# Shaping a minibinder for ORF3

Target, ORF3 (possibly one domain of it): MGTEICDRITAEDWVEMAAESVGVSLEFAYAHLSHDDMRDLETGYLSFDVLESYLAMQAKQARTGGQAS

Starting minibinder, 93 residues: QNPISYSTLQRIQRNIRYLVRFARRNPRRFRRIYRRNRRAILQAYLILKANLAQLSEETRSVLRAMLEIILEVEAEDEDLDEELEELLRRVLA

In silico complex, binder last:
């Protein structure tokens, strides 16, 4: 009967929150997330703390990688 | 009555904890997210409320914080459809 278990905030809104928390653009965030990552966010297989940490790490790498690597 | 699975309950707890943290740091941004996802957030709150005995003290504290945030946002909004009004009434009961 309409008993969907709903913590179904969309993957897009989760990414928006994570990007805001890290201080990166949505464009940057999407450039580092695959279609499978987005699916895992919607199903809960990818935790949002991991997403945030992952984006933070990618942002650090982009700042240093643009110089050294 | 079918009890919620442990893994689903854990996922909902994890998500609510994240939302409270985000809302505290980004209150204006959270209001926008909340409004787009009002049904989902209210339903998640109700699931945790129905399972209080299974929640840690830390999670119960997070749930109280989420209620305060919900009340703050809803005090500013006046136009809700009937389904959302019913969900909100159940949250407040």

The site on the target combines a loop running from Ile5 to Thr10, a helix bearing Asp13, Trp14, Glu16, Met17 and Glu20, and a stretch around Phe48. The binder meets this mix of hydrophobic and acidic side chains with its helices 1 and 2.

All structures and effects described here are computed, not measured. Each variant is built on and compared with the parent, the best design so far. Residues belong to the binder unless marked as the target's.

## Around target Ile9 and Trp14

What does R32Y+I41Y do in helix 2?

Prediction: A large loss, with no reliable bound model. In the parent, Ile41 rests against target Ile9, while Arg32 has no stable partner. Tyrosine may be too bulky for that aliphatic contact, though the two substitutions cannot be separated.

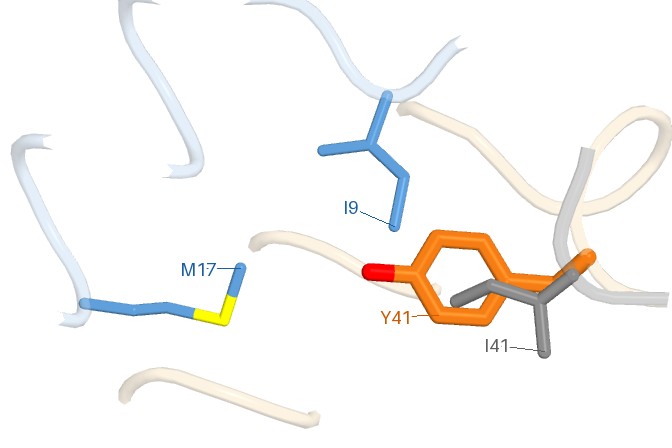
I41Y, overlaid on the parent's pose, near target Ile9 and Met17, with the old side chain gray, the new one orange and target residues blue. Here and below, any dashes link polar atoms that lie close in one sampled model; the text goes by what most predictions agree on, which may be fewer bonds.

How does I12R+L19N+N37L fare?

Prediction: It is expected to hurt badly, and the binder cannot be placed with confidence. The parent's Ile12 grazes target Ile5 and Asp7, Leu19 nestles among target Ile9, Trp14 and Met17, and Asn37 hydrogen-bonds to target Asp13. Making two hydrophobic positions polar and a polar one hydrophobic probably mismatches this surface.

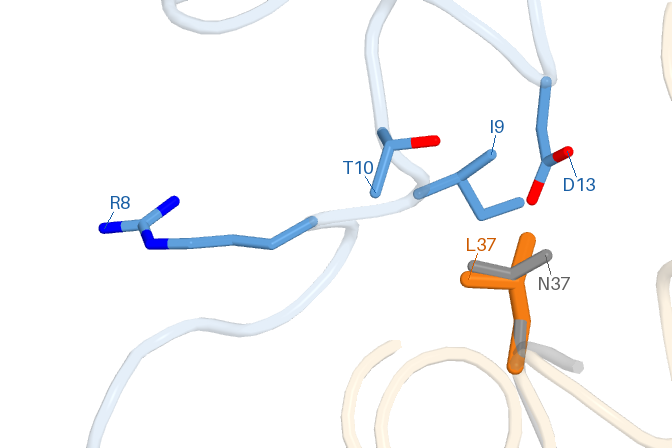
N37L, overlaid on the parent's pose, beside target Arg8, Ile9, Thr10 and Asp13.

What follows from N15Y+N37M, one substitution on each helix?

Prediction: The pair is predicted to be strongly deleterious, leaving the binding mode uncertain. The parent's Asn15 and Asn37 hydrogen-bond to target Asp7 and Asp13, respectively. Methionine's side chain cannot donate such a bond, and tyrosine may crowd target Trp14 and Phe48.

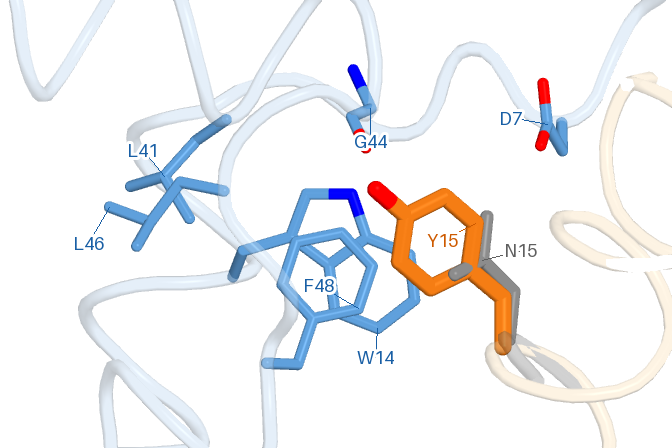
N15Y, overlaid on the parent's pose, among target Asp7, Trp14 and Phe48.

What is the effect of N15V+F22W+R36W?

Prediction: A large loss, again without a dependable structure. In the parent, Phe22 lies against target Met17 and Glu20, and Arg36 forms salt bridges with target Asp13 and Glu16. Tryptophan adds bulk at both positions and removes that positive charge, while valine lacks Asn15's amide. Any of these could be responsible.

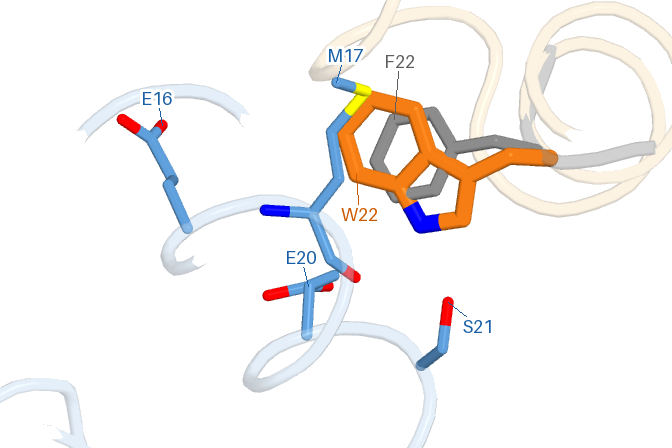
F22W, overlaid on the parent's pose, near target Glu16, Met17, Glu20 and Ser21.

How does the interface respond to N15D+R29T?

Prediction: The modelled interaction gets stronger, and this variant becomes the parent. Thr29 replaces arginine's salt bridges to target Glu16 and Glu20 with packing and a hydrogen bond at Glu20. Asp15 stays against target Trp14 but leaves target Phe48 and Asp7, and Arg11 also lets go of that aspartate. Meanwhile Arg39 reaches target Asp7, and Tyr18 hydrogen-bonds to target Glu52. The gain may come from this wider rearrangement, so neither substitution can claim it alone.

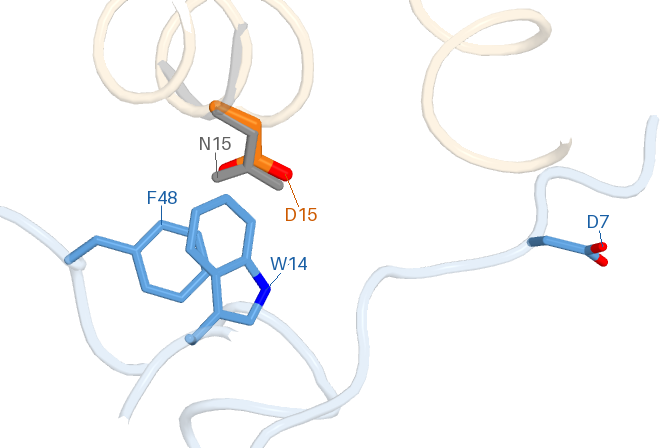
N15D with target Asp7, Trp14 and Phe48.

## Helix 2 along target Asp7 to Asp13

What happens with Y18R+R39I+A40S?

Prediction: Affinity is expected to fall sharply, and no trustworthy pose emerges. The parent's Tyr18, on helix 1, touches target Trp14, Met17, Phe48 and Glu52, a largely hydrophobic setting that may suit arginine poorly. Isoleucine also cannot reproduce Arg39's salt bridge to target Asp7.

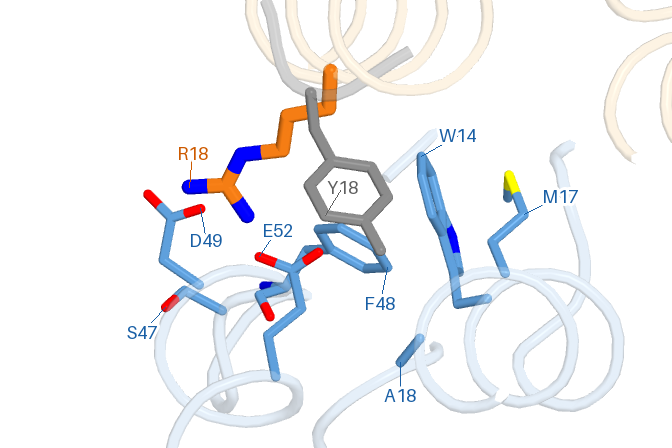
Y18R among target Trp14, Met17, Phe48 and Glu52.

And what of R14K+A40S?

Prediction: The pair is predicted to be deleterious. Ser40 keeps alanine's contacts with target Asp7 and Arg8 and adds a hydrogen bond to the Asp7 backbone. On helix 1, however, Lys14 loses arginine's hold on target Ser47 and the backbone of target Gly44. Positive charge alone may not substitute for the reach and shape of a guanidinium group.

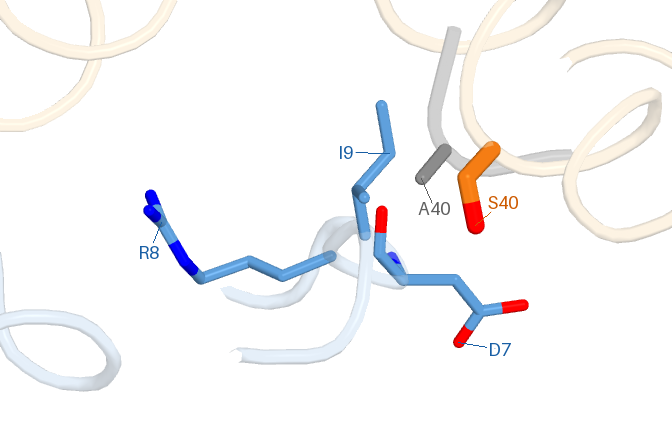
A40S beside target Asp7, Arg8 and Ile9.

What do the larger side chains of D15M+N37Y bring?

Prediction: The modelled interaction gets weaker. Met15 adds contact with target Phe48, and Tyr37 reaches target Arg8 while still bonding to target Asp13. Yet Arg14 loses its backbone hydrogen bond, Leu19 leaves target Ile9, and Ile33 leaves target Glu16. The extra bulk may push neighboring residues out of position.

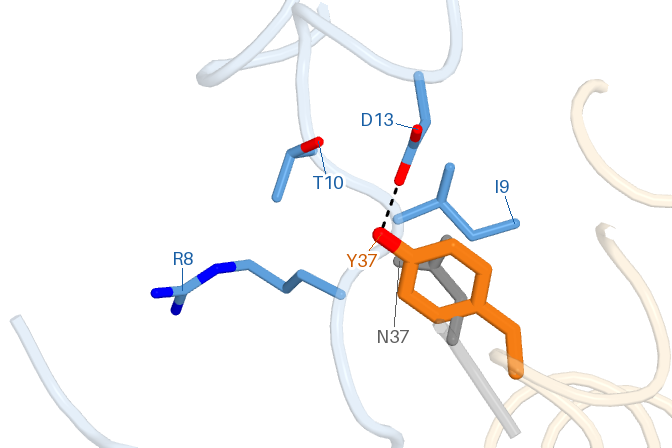
N37Y with target Arg8, Ile9, Thr10 and Asp13.

How does N37Q+R39S compare with the parent?

Prediction: It is expected to reduce affinity. Gln37 preserves asparagine's contacts with target Ile9 and Asp13, whereas Ser39 only brushes target Asp7. The missing salt bridge there is a plausible cause, despite a new hydrogen bond from Gln43 to the same aspartate.

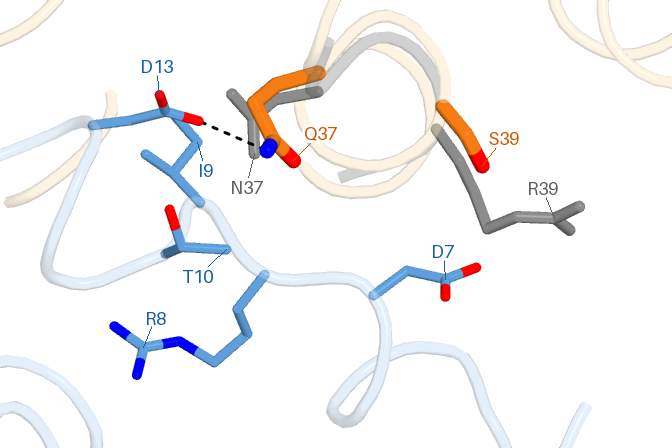
N37Q+R39S along target Asp7, Arg8, Ile9, Thr10 and Asp13.

What does N26D+N37T change?

Prediction: The modelled interaction gets much weaker. In the loop between the helices, Asp26 puts a negative charge beside target Glu20, where neutral asparagine had rested. The shorter Thr37 scarcely reaches target Ile9 and Asp13, and Tyr18 loses target Met17 and Glu52. Repulsion and the lost hydrogen bond at position 37 probably both contribute.

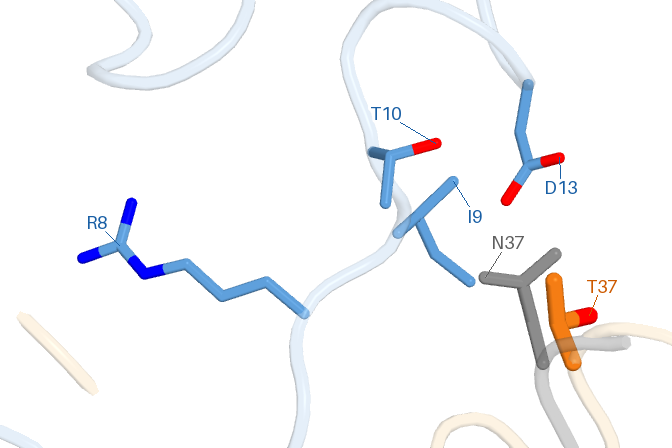
N37T near target Arg8, Ile9, Thr10 and Asp13.

Where does R14I+R36H+A40L lead?

Prediction: To a loss. Leu40 extends alanine's packing to target Ile9, and Asp15 pairs with target Arg8, but Ile14 makes no lasting contact. His36 offers only a hydrogen bond to target Asp13, where arginine bridged to both Asp13 and Glu16. Tyr18 again leaves target Met17 and Glu52. The new contacts apparently do not repay those given up.

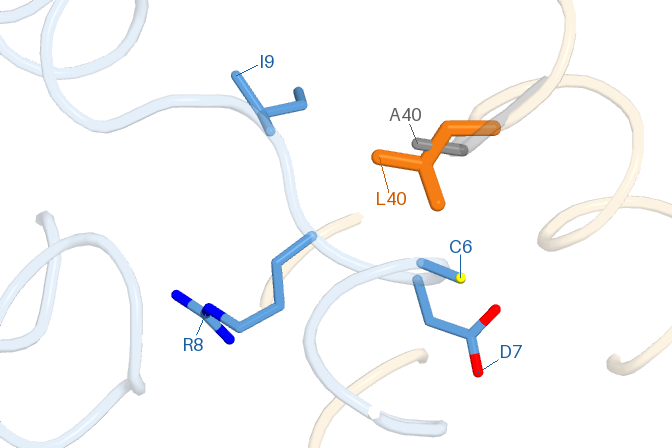
A40L against target Cys6, Asp7, Arg8 and Ile9.

## The charged rim

What is the outcome of D15L+R21K+I47V?

Prediction: It is expected to hurt greatly. Leu15 touches target Trp14 as aspartate did, gaining no partner for its added hydrophobicity. Further along helix 1, Lys21 keeps the salt bridge to target Asp49 but drops the one to target Glu52. Val47, on helix 2, leaves target Cys6, and Arg14 loses its bond to target Gly44. These separate losses may add up.

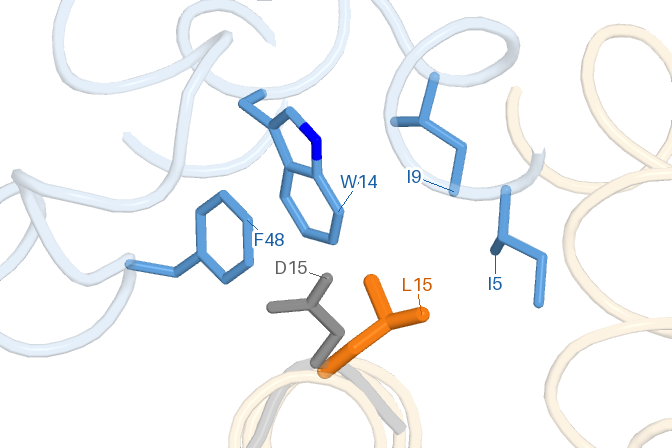
D15L among target Ile5, Ile9, Trp14 and Phe48.

How does R21T+R36L perform?

Prediction: It is predicted to be strongly deleterious. Thr21 gives up the salt bridges to target Asp49 and Glu52, and Leu36 those to target Asp13 and Glu16. Both replacements are shorter and uncharged, which likely leaves these acidic patches poorly matched.

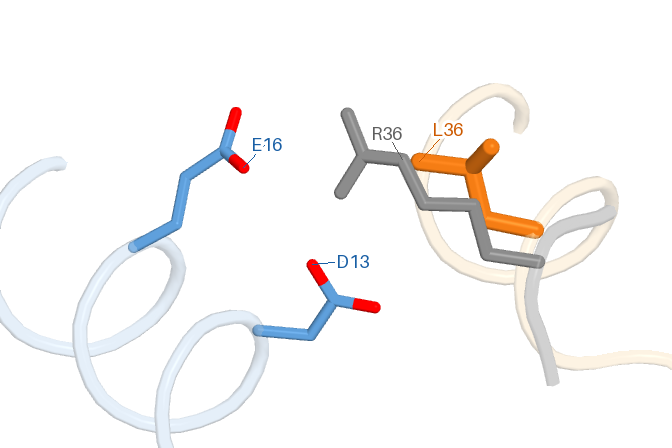
R36L facing target Asp13 and Glu16.

What does R11I+N26H do?

Prediction: A large gain, and both substitutions pass into the new parent. On helix 1, Ile11 still rests on target Gly44 but no longer holds a positive charge near target Arg8. His26 keeps the loop's contact with target Glu20 and adds a hydrogen bond. Asp15 pairs with target Arg8, while Tyr18 shifts from target Trp14 and Met17 toward target Asp49. Less repulsion and the new bonds may explain the gain, although Arg14 now approaches target Arg8.

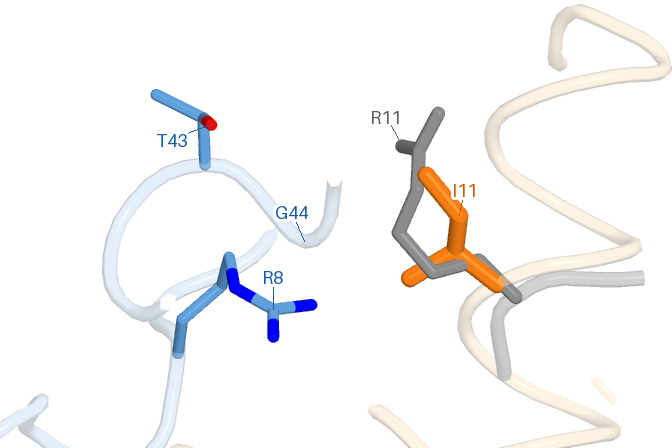
R11I near target Arg8, Thr43 and Gly44.

What comes of R36A+A44I in helix 2?

Prediction: It is expected to reduce affinity markedly. Ala36 only skims target Asp13, and Ile44 finds no stable partner where alanine had grazed target Cys6. The loss of Arg36's salt bridges is the likeliest explanation, in line with the earlier variants at that position.

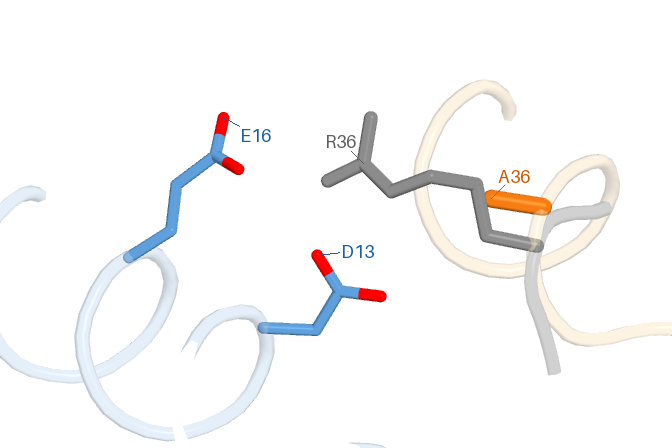
R36A opposite target Asp13 and Glu16.

How does I11Q+Q43T fare?

Prediction: The modelled interaction gets far weaker. Gln11 still meets target Gly44, but nearby Arg14 loses target Gly44 and Ser47. On helix 2, Thr43 gives up glutamine's packing with target Cys6 and its hydrogen bond to the backbone of target Asp7. Threonine may be too short to reach this loop, though Gln11 could share the blame.

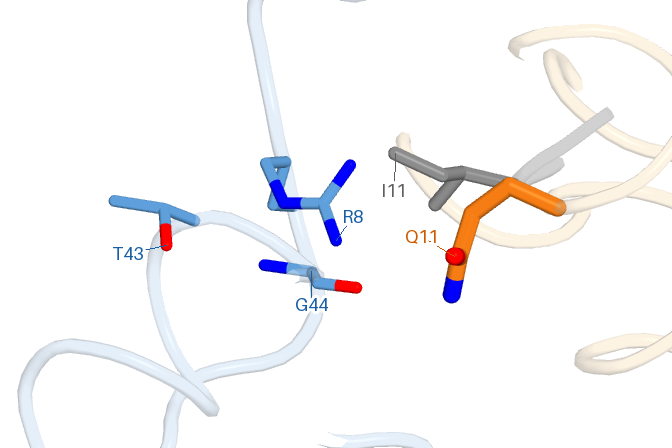
I11Q beside target Arg8, Thr43 and Gly44.

## Packing from target Cys6 to Phe48

What is the effect of I4M+A40Y?

Prediction: The pair is predicted to be neutral, so the parent is kept. Met4, in the opening loop, brushes target Thr3 where isoleucine had no regular partner. Tyr40 spreads across target Cys6 to Ile9, but Arg39 loses packing with target Asp7, and Ile11 moves from target Gly44 to target Arg8. Position 40 seems to have room for a ring, without a net benefit here.

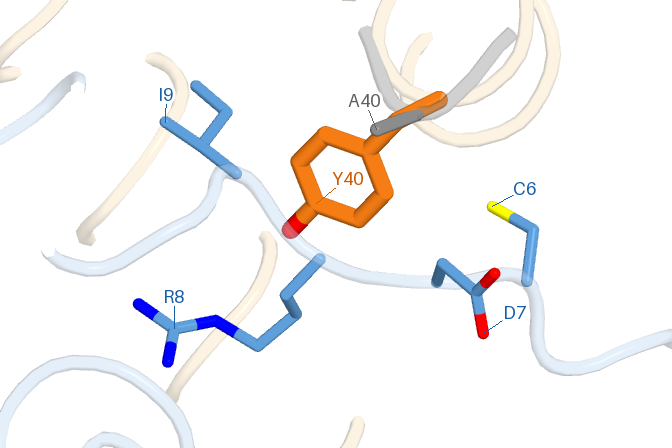
A40Y along target Cys6, Asp7, Arg8 and Ile9.

What happens with F22P+R32L?

Prediction: A large loss, with the bound arrangement unresolved. The parent's Phe22 sits against target Met17, and its Arg32 now forms a salt bridge with target Glu16. Proline removes the aromatic ring and, lacking a backbone amide hydrogen, may distort helix 1. Leucine cannot keep the charge pair.

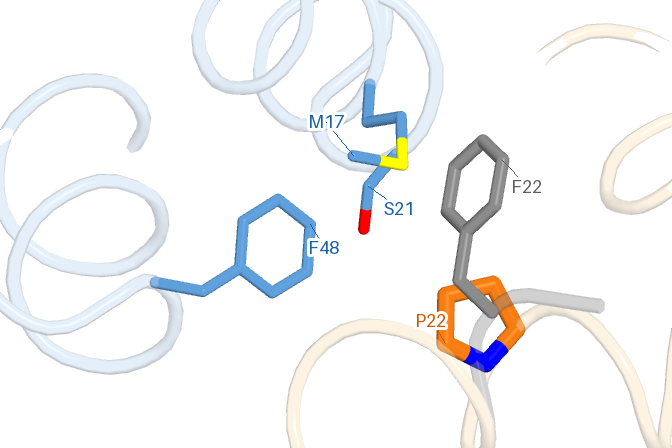
F22P, overlaid on the parent's pose, near target Met17, Ser21 and Phe48.

How does Y18A+V62A+L88Y compare with the parent?

Prediction: It is predicted to be beneficial and is carried forward. Ala18 keeps contact with target Phe48 while giving up target Asp49, and Phe22 newly reaches target Ser21 and Phe48. Trimming position 18 may let that ring, one helical turn away, settle closer. Positions 62 and 88, in helices 3 and 4, have no lasting target contact before or after, so contacts cannot explain any part they play.

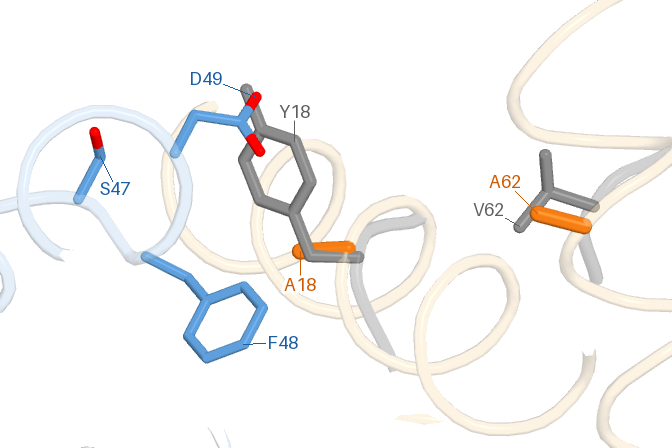
Y18A+V62A, with target Ser47, Phe48 and Asp49.

## The whole interface

The best design overall carries R11I+N15D+Y18A+N26H+R29T+V62A+L88Y. It is a large predicted gain over the start, and its interface is modelled with confidence.

Final sequence: QNPISYSTLQIIQRDIRALVRFARRHPRTFRRIYRRNRRAILQAYLILKANLAQLSEETRSALRAMLEIILEVEAEDEDLDEELEELYRRVLA

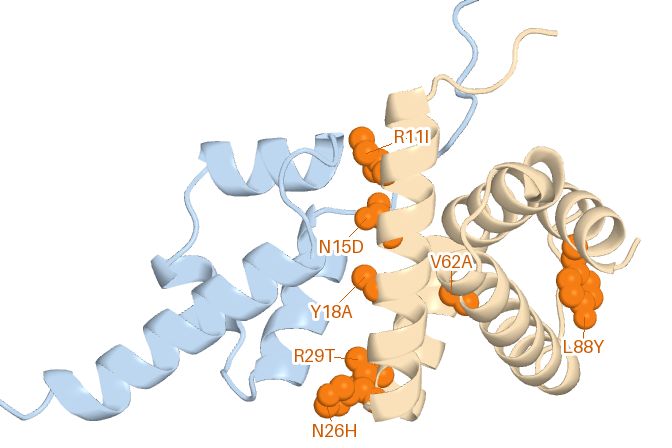
The final complex, with the target pale blue, the binder pale orange and side chains that differ from the start as orange spheres.

## What ORF3 wants from a binder

Every variant combines substitutions, so preferences at single positions are inferences. The predictions favor a hydrophobic center, with Leu19, Phe22, Ile33 and Ile41 covering target Ile9, Trp14, Met17 and Phe48, and a small side chain at position 18.

Around it, they favor arginines at 32, 36 and 39 facing target Glu16, Asp13 and Asp7. Hydrogen bonds complete the rim: Asn37 to target Asp13, and Arg14 and Gln43 to the target backbone. Neutral polar residues at 26 and 29 appear to suit target Glu20, as isoleucine at 11 suits the area near target Arg8. At 15, the favored designs carry aspartate.

The predictions argue against like charges beside target Arg8 or Glu20, proline within helix 1, and extra bulk that costs existing polar contacts. Above all, they favor keeping Arg36 and Asn37, since every variant that replaces either is a predicted loss.